Client: The target is the ferredoxin subunit of a nitrite reductase or ring-hydroxylating dioxygenase from Actinomycetes: MPTTRRNVLAATGLALPCVLAACGGQPTQQPQPSSSSAPQQQPTTGPLAALADVPVGGGKLVDAGGRKVLLVRTSETEVKGYDPTCPHAGATVQPPTGSTIKCPLHGSTFDTASGSVTGGPAKSGLKTVAVKVEKDQVVLA

The starting minibinder is: SGYKGMTYEEFADDMAEKFKKRFQKKFPGASLDPADFNPAQQKVLDAYIKDFDKASEEWKKENGLPS

Backbone model:
């Protein structure tokens, strides 16, 4: 039945190594980047938000390299940044609807323009995060 | 309702702990960070905020503070 292996390889002695290495350079040495896990110390320097996405008289929670930042827009041209972590018990505050930022779990309140505590069980204000507007984008300062 | 003699911090912490327990029963495994809430979870939080504000006014009355 079975046959066949008559794969005849005629003329197989033709080992033609191309001996003409016209180029002597051997640029090797480009290792795969196997340790691309950068330390968390490398902040993302890209924009936090488009300015148009932060409502005047309000705010927007954004992510900046793995942490949350509350952007508040106090005028057409002015944006402030805060760490939204409430100093009382660590809940994330909500964006303001006017002059007050509020912790939704424990009722602490903070002044939108300064981040100072205005009420509730919190005993200190929100930490500021320096931000600025460049080219219609909000970026870390 | 029964807030006389509590500090505001004790009152606020008690409200939040009760909310967290109810929330976890309703949404098992969900984040407790309000920034992560979906619309159904946000609706429950909004109701809690209204209840908290009402209870806070009652706390003020029972402890002799202005509204």
């Amino acid at each position: 039945m079975p046959t066949t292996r008559r794969n005849v390889l005629a003329a197989t002695g033709l080992a033609l190594p191309c001996v003409l290495a016209a180029c002597g350079g051997q640029p090797t040495q480009q290792p795969q980047p196997s340790s691309s896990s950068a330390p968390q110390q490398q902040p993302t320097t890209g924009p936090l938000a488009a300015l148009a996405d932060v409502p005047v008289g309000g705010g927007k929670l954004v992510d900046a390299g793995g942490r949350k930042v509350l952007l508040v827009r106090t005028s057409e041209t002015e944006v402030k940044g805060y760490d939204p972590t409430c100093p009382h018990a660590g809940a994330t505050v909500q964006p303001p609807t006017g002059s007050t930022i509020k912790c939704p779990l424990h009722g602490s309140t903070f002044d939108t323009a300064s981040g100072s505590v205005t009420g509730g069980p919190a005993k200190s204000g929100l930490k500021t995060v320096a931000v600025k507007v460049e080219k219609d984008q909000v970026v870390l300062a | 309702s029964g807030y006389k003699g509590m500090t505001y911090e004790e009152f606020a912490d008690d409200m939040a702990e009760k909310f967290k327990k109810r929330f976890q029963k309703k949404f098992p495994g969900a984040s407790l960070d309000p920034a992560d809430f979906n619309p159904a979870q946000q609706k429950v939080l909004d109701a809690y905020i209204k209840d908290f504000d009402k209870a806070s006014e009652e706390w003020k009355k029972e402890n002799g503070l202005p509204s």

Consultant: Every structure and binding effect here is a model's prediction, with nothing measured.

Client: Binder Tyr8, in helix 1, rests on target Gly120 and Pro121, while loop residue Leu32 has no steady contact. Would p.Tyr8Met + p.Leu32Val improve our design?

Consultant: Yes, a large predicted improvement, and this becomes the working design. Met8 covers the same pair and Val32 grazes target Leu105, although binder Glu9 loses its hydrogen bond to target His88, and binder Asp33 its salt bridge to target Lys68. Flexible methionine may fit better, but neither replacement can take sole credit.

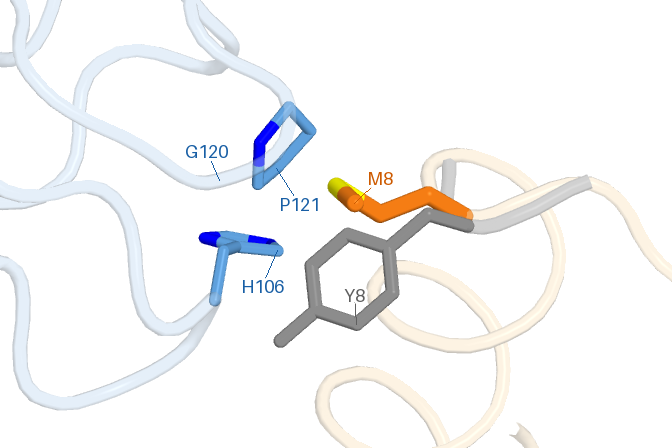
Close-up of p.Tyr8Met, with the old side chain gray, the new one orange, and target His106, Gly120 and Pro121 blue. Throughout, dashed lines are the polar contacts of just the one model drawn; some don't hold up in repeat predictions, and the text doesn't count them.

Client: Binder Ala12, in helix 1, touches target His106 and Pro121. After p.Ala12Trp, how well does it bind?

Consultant: Much less well, by prediction, with no reliable bound arrangement. There is probably too little room for an indole ring.

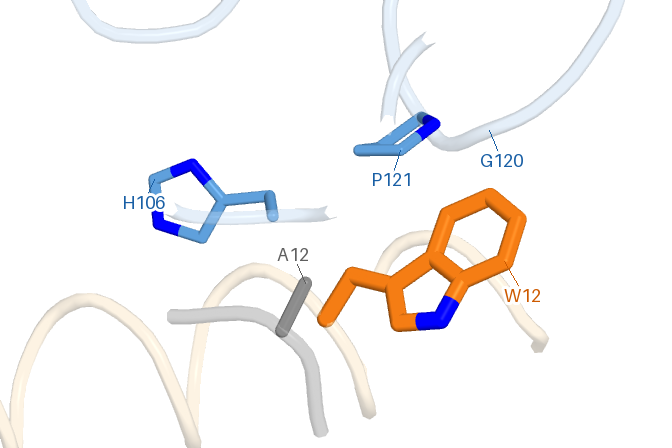
The p.Ala12Trp replacement beside target His106, Gly120 and Pro121.

Client: Evaluate p.Asp36Tyr + p.Asp53Gln. The binder's loop Asp36 has no steady contact, and its helix 2 Asp53 forms a salt bridge with target Lys102.

Consultant: This variant is predicted to fall far short of the working design, and its placement is uncertain. Losing the charge pair could matter, as could the added tyrosine.

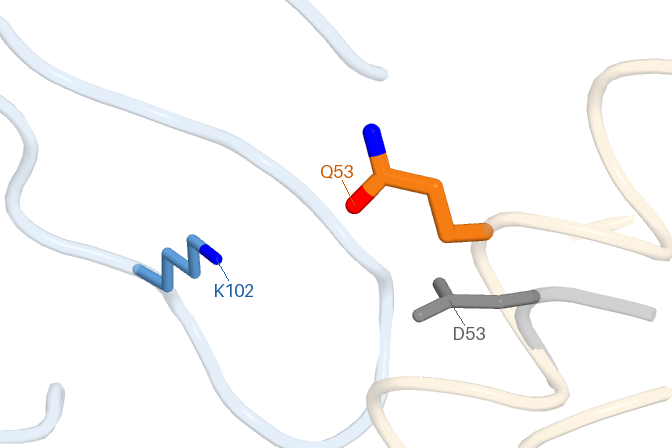
The p.Asp53Gln replacement near target Lys102.

Client: Back at binder Ala12, against target His106 and Pro121, does p.Ala12Thr make it stick better?

Consultant: No, predicted binding is much worse. Thr12 keeps both contacts, but binder Asp13 loses its hydrogen bond to target His88. Even a modest branched side chain may shift this closely seated helix.

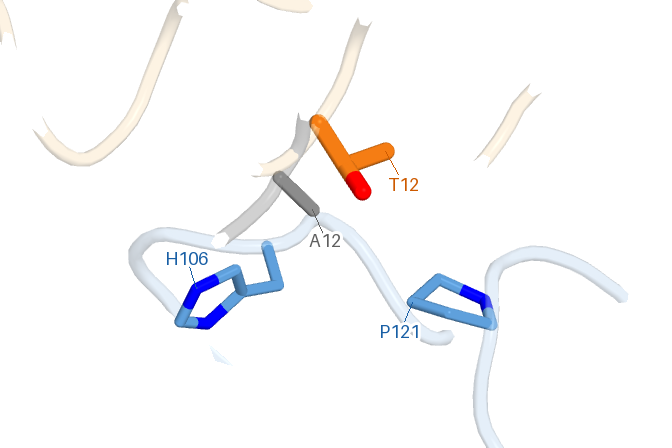
The p.Ala12Thr replacement with target His106 and Pro121.

Client: Given that bond from helix 1 to target His88, does p.Asp13Pro make a weaker binder?

Consultant: Yes, far weaker in the model, with no dependable docking. Proline removes the bonding carboxylate and probably distorts the helix.

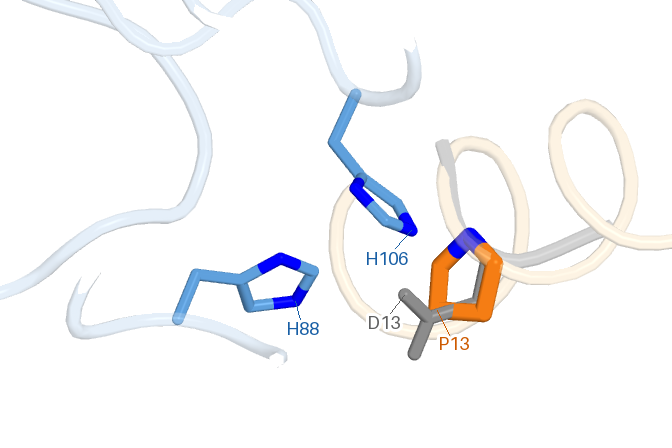
The p.Asp13Pro variant overlaid on the earlier pose, near target His88 and His106.

Client: Binder Leu45, in helix 2, lies against target Pro104. Would p.Leu45Val be expected to raise or lower binding?

Consultant: Lower it sharply, the model predicts, and no clear complex emerges. Valine is shorter and less suited to helices, so it may fail to reach the proline.

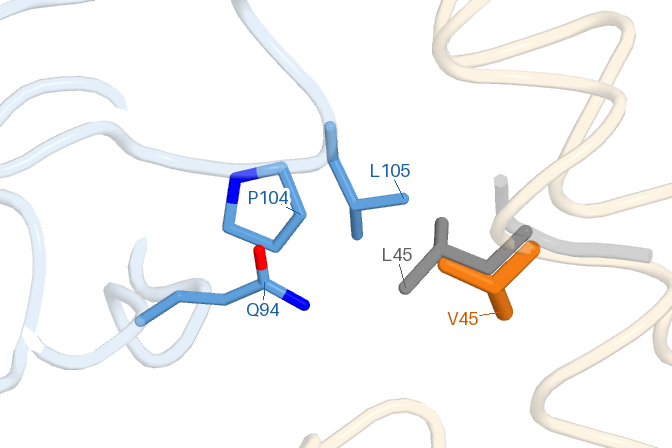
The p.Leu45Val replacement beside target Gln94, Pro104 and Leu105.

Client: In binder helix 2, Tyr48 leans on target Leu105 and hydrogen-bonds to its backbone, while Asp53 pairs with target Lys102. Would switching to p.Tyr48Trp + p.Asp53Trp help?

Consultant: No, a major predicted setback, without a trustworthy pose. Bulky rings replace both the hydroxyl and the charge, and either loss could be responsible.

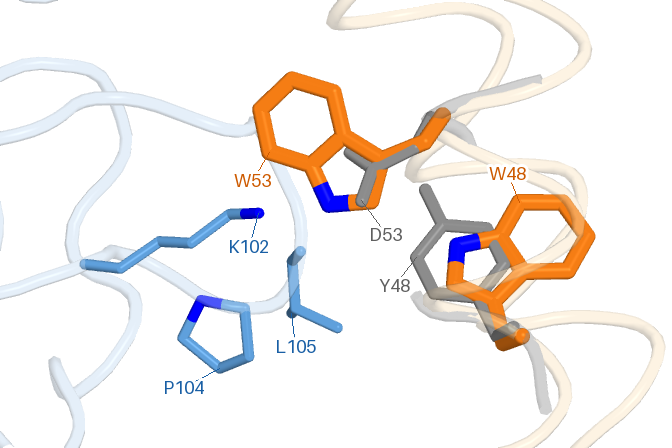
The p.Tyr48Trp + p.Asp53Trp variant overlaid on the earlier pose, with target Lys102, Pro104 and Leu105.

Client: Ala35, in the binder's loop, contacts target Lys68 and Thr92. How is binding after p.Ala35Gly?

Consultant: Much better than before, by prediction, so this becomes the working design. Gly35 only brushes those residues, and binder Glu9 regains its hydrogen bond to target His88. Dropping the methyl group, or gaining backbone freedom, may let the loop settle more comfortably.

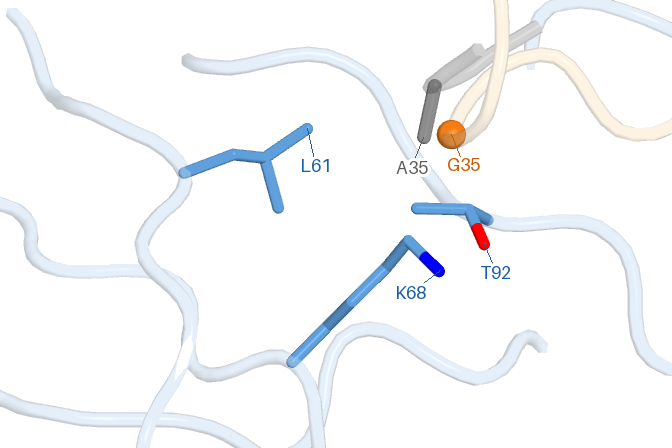
The p.Ala35Gly replacement near target Leu61, Lys68 and Thr92.

Client: Binder Phe19, in helix 1, meets target Leu105, and binder Leu45 meets target Pro104. How does p.Phe19Ala + p.Leu45Ile compare?

Consultant: It is predicted to underperform badly and cannot be placed reliably. Removing a ring and moving a branch may spoil the hydrophobic fit, though their effects are inseparable here.

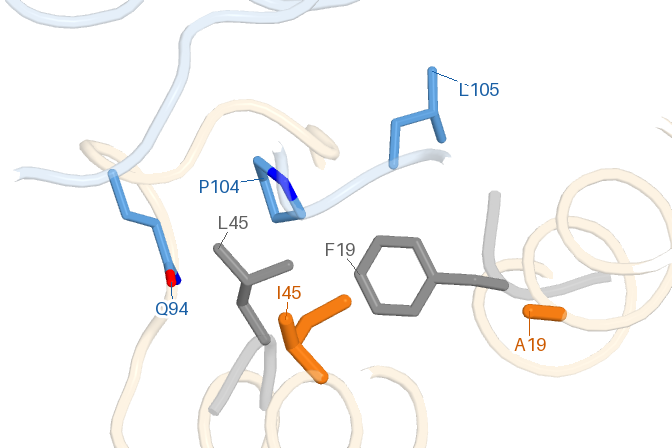
The p.Phe19Ala + p.Leu45Ile replacements with target Gln94, Pro104 and Leu105.

Client: In binder helix 1, Ala12 touches target His106, and Ala16 touches target Leu105 and His106. Does p.Ala12Asn + p.Ala16Leu tighten binding?

Consultant: No, computed binding is far worse, with no settled pose. Crowding would fit all the larger residues tried at position 12, though Leu16 may also contribute.

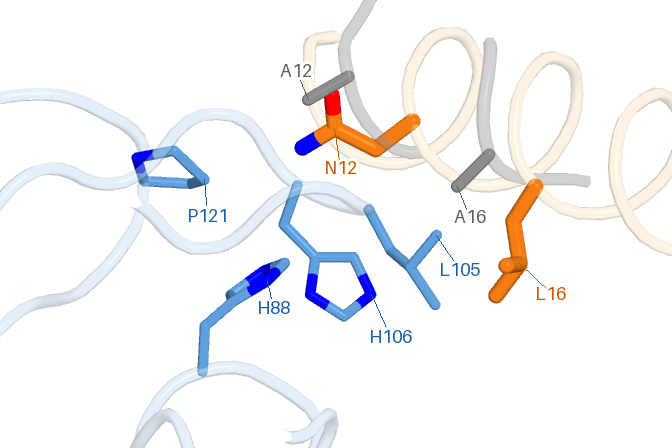
The p.Ala12Asn + p.Ala16Leu replacements beside target His88, Leu105, His106 and Pro121.

Client: Binder Gly35 skims target Lys68 and Thr92, and Ile49, in helix 2, rests on target Pro104. Is p.Gly35Ala + p.Ile49Gln a weaker binder?

Consultant: Yes, it is predicted to be weaker. Gln49 keeps the proline contact and hydrogen-bonds to target Gln94, while Ala35 presses on target Lys68 and Thr92. Despite extra packing from helix 1, three binder-to-target links go: the Glu9 hydrogen bond to His88, the Asp33 bond to the Thr92 backbone, and the working design's Asp36 salt bridge to Lys68. Alanine is the likelier cause, since it reverses the earlier gain.

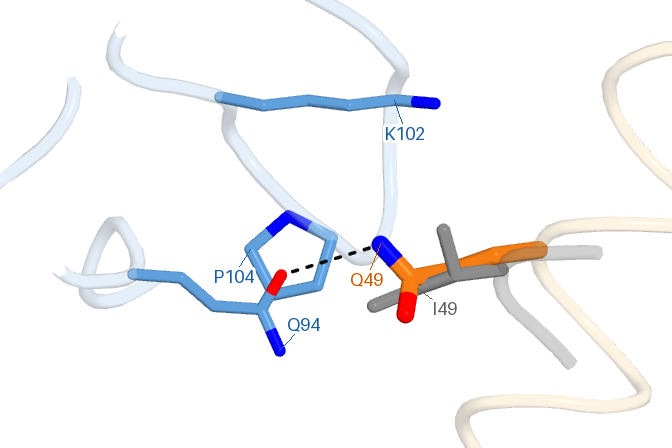
The p.Ile49Gln replacement near target Gln94, Lys102 and Pro104.

Client: Binder Met8 covers target Gly120 and Pro121, and loop residue Pro34 touches target Pro104 and Leu105. Would p.Met8Leu + p.Pro34Val raise or lower binding?

Consultant: Lower it, the model suggests. Both positions keep their partners, but binder Glu9 and Asp33 lose their hydrogen bonds to target His88 and the Thr92 backbone, respectively. Either replacement might nudge the binder out of alignment.

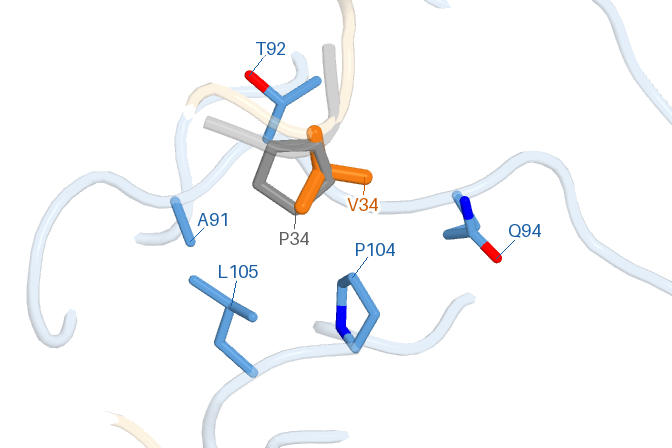
The p.Pro34Val replacement with target Thr92, Pro104 and Leu105.

Client: The binder's loop Asp33 hydrogen-bonds to the side chain and backbone of target Thr92, and its Tyr48 to the backbone of target Leu105. Would p.Asp33Met + p.Tyr48Ile be an improvement?

Consultant: No, a large predicted setback, leaving the docking unresolved. Neither new side chain can reproduce those bonds, which may explain it.

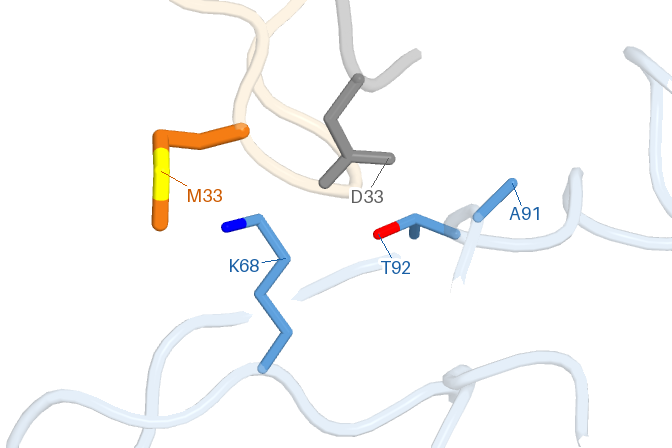
The p.Asp33Met replacement overlaid on the earlier pose, near target Lys68, Ala91 and Thr92.

Client: Binder Val32 grazes target Leu105, which binder Tyr48 holds. How well does p.Val32Ala + p.Tyr48Glu bind?

Consultant: Far less well, by prediction, and no convincing complex forms. Both replacements take nonpolar surface away from that leucine, a plausible cause.

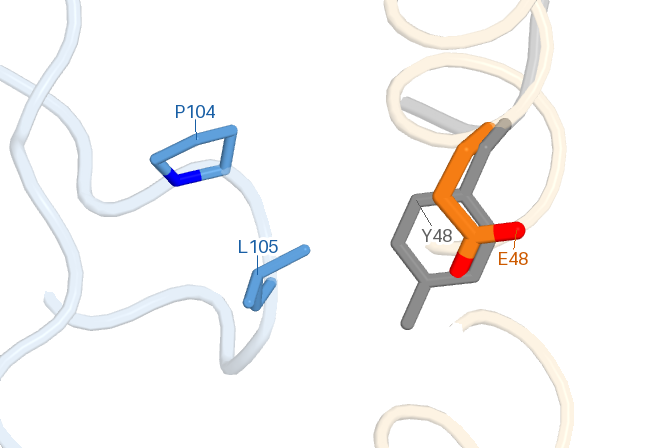
The p.Tyr48Glu replacement overlaid on the earlier pose, beside target Pro104 and Leu105.

Client: Evaluate p.Gly35Gln, where the binder's glycine just reaches target Lys68 and Thr92.

Consultant: It is expected to trail the working design by a wide margin. Gln35 lies against target Thr92, and binder Ala12 reaches target Pro121, but the same three polar links vanish as in the p.Gly35Ala + p.Ile49Gln variant. A side chain here probably props the loop away.

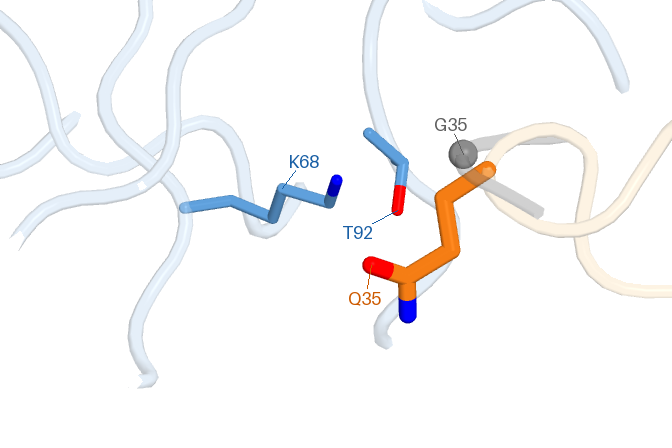
The p.Gly35Gln replacement near target Lys68 and Thr92.

Client: Binder Glu9, in helix 1, bonds to target His88 and touches target Pro121. Does changing it along with the lightly touching Gly35, as p.Glu9Ser + p.Gly35Gln, improve binding?

Consultant: No, modelled binding is much worse. Ser9 scarcely reaches either partner. The loop again loses its links to target Lys68 and the Thr92 backbone, and binder Gln42 loses a hydrogen bond to target Gln94. Gln35 is very costly alone, so serine's share is unclear.

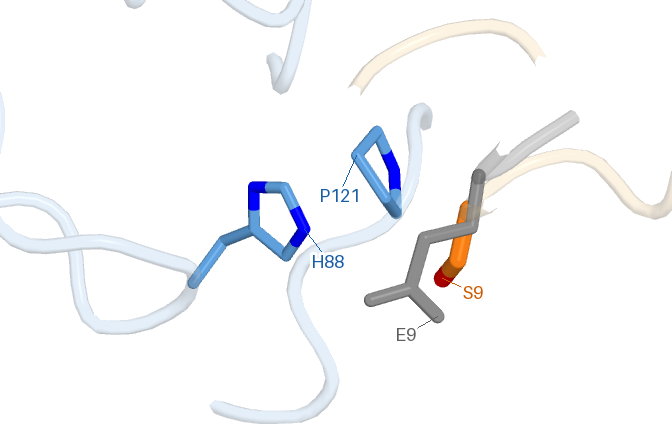
The p.Glu9Ser replacement with target His88 and Pro121.

Client: Does p.Tyr48Glu alone, removing the tyrosine that holds target Leu105, weaken the binder?

Consultant: Yes, greatly, according to the model, which finds no reliable placement. This replacement is therefore enough without p.Val32Ala. A carboxylate probably suits neither the greasy leucine nor the backbone bond.

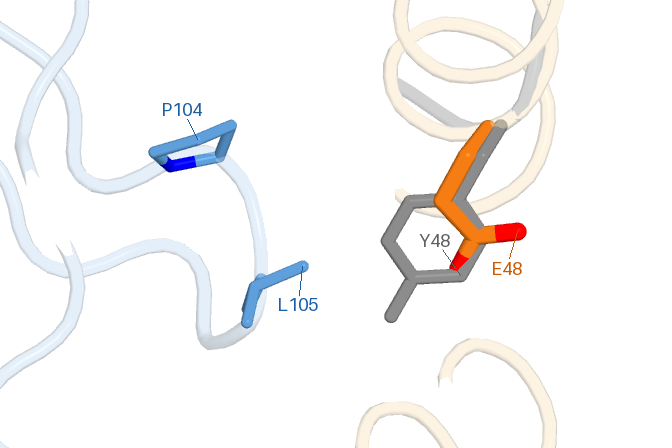
The lone p.Tyr48Glu replacement overlaid on the earlier pose, with target Pro104 and Leu105.

Client: With binder Glu9 bonded to target His88, and binder Tyr48 to the target's Leu105 backbone, would p.Glu9Arg + p.Tyr48Phe raise or lower binding?

Consultant: Lower it steeply, by prediction, with the pose left uncertain. Phenylalanine keeps the ring but lacks the hydroxyl, and arginine reverses a charge. Either could account for it.

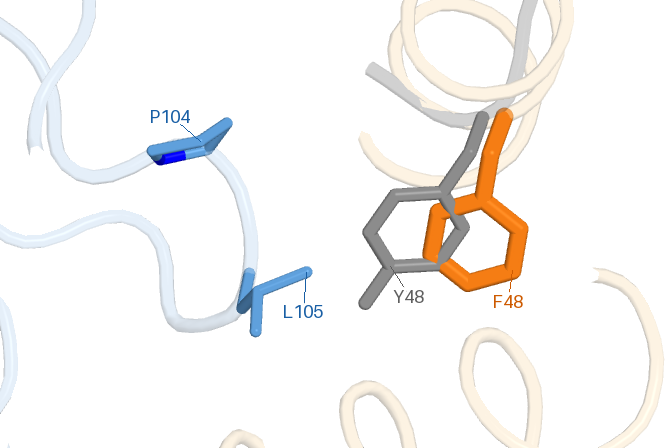
The p.Tyr48Phe replacement overlaid on the earlier pose, near target Pro104 and Leu105.

Client: Which design comes out best overall?

Consultant: The one carrying p.Tyr8Met + p.Leu32Val + p.Ala35Gly, predicted to be far better than the start, with a confidently modelled interface: SGYKGMTMEEFADDMAEKFKKRFQKKFPGASVDPGDFNPAQQKVLDAYIKDFDKASEEWKKENGLPS

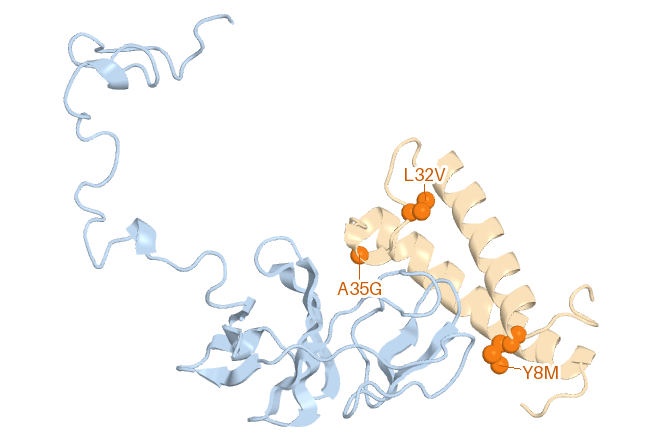
The final complex, with the target pale blue, the binder pale orange, and side chains that differ from the start as orange spheres.

Client: What does this target want from a binder?

Consultant: The predictions favor hydrophobic cover over target Pro104 through Gly107, supplied by binder Phe19, Pro34, Leu45, Tyr48, Ile49 and Phe52, with small alanines at 12 and 16. Tyr48 also bonds to the target backbone, and Met8 covers target Gly120 and Pro121.

Around that core, they favor polar pairs, binder residue first: Glu9 with His88, Asp33 with Thr92, Asp36 with Lys68, Gln42 with Gln94, and Asp53 with Lys102. Glycine at binder position 35 appears to let several of these form together.

On the binder, the single replacements argue against enlarging position 12 or 35, putting proline at 13, shortening Leu45, or trading Tyr48 for an acid. The other preferences are less certain, since they rest on paired replacements or modelled contacts alone.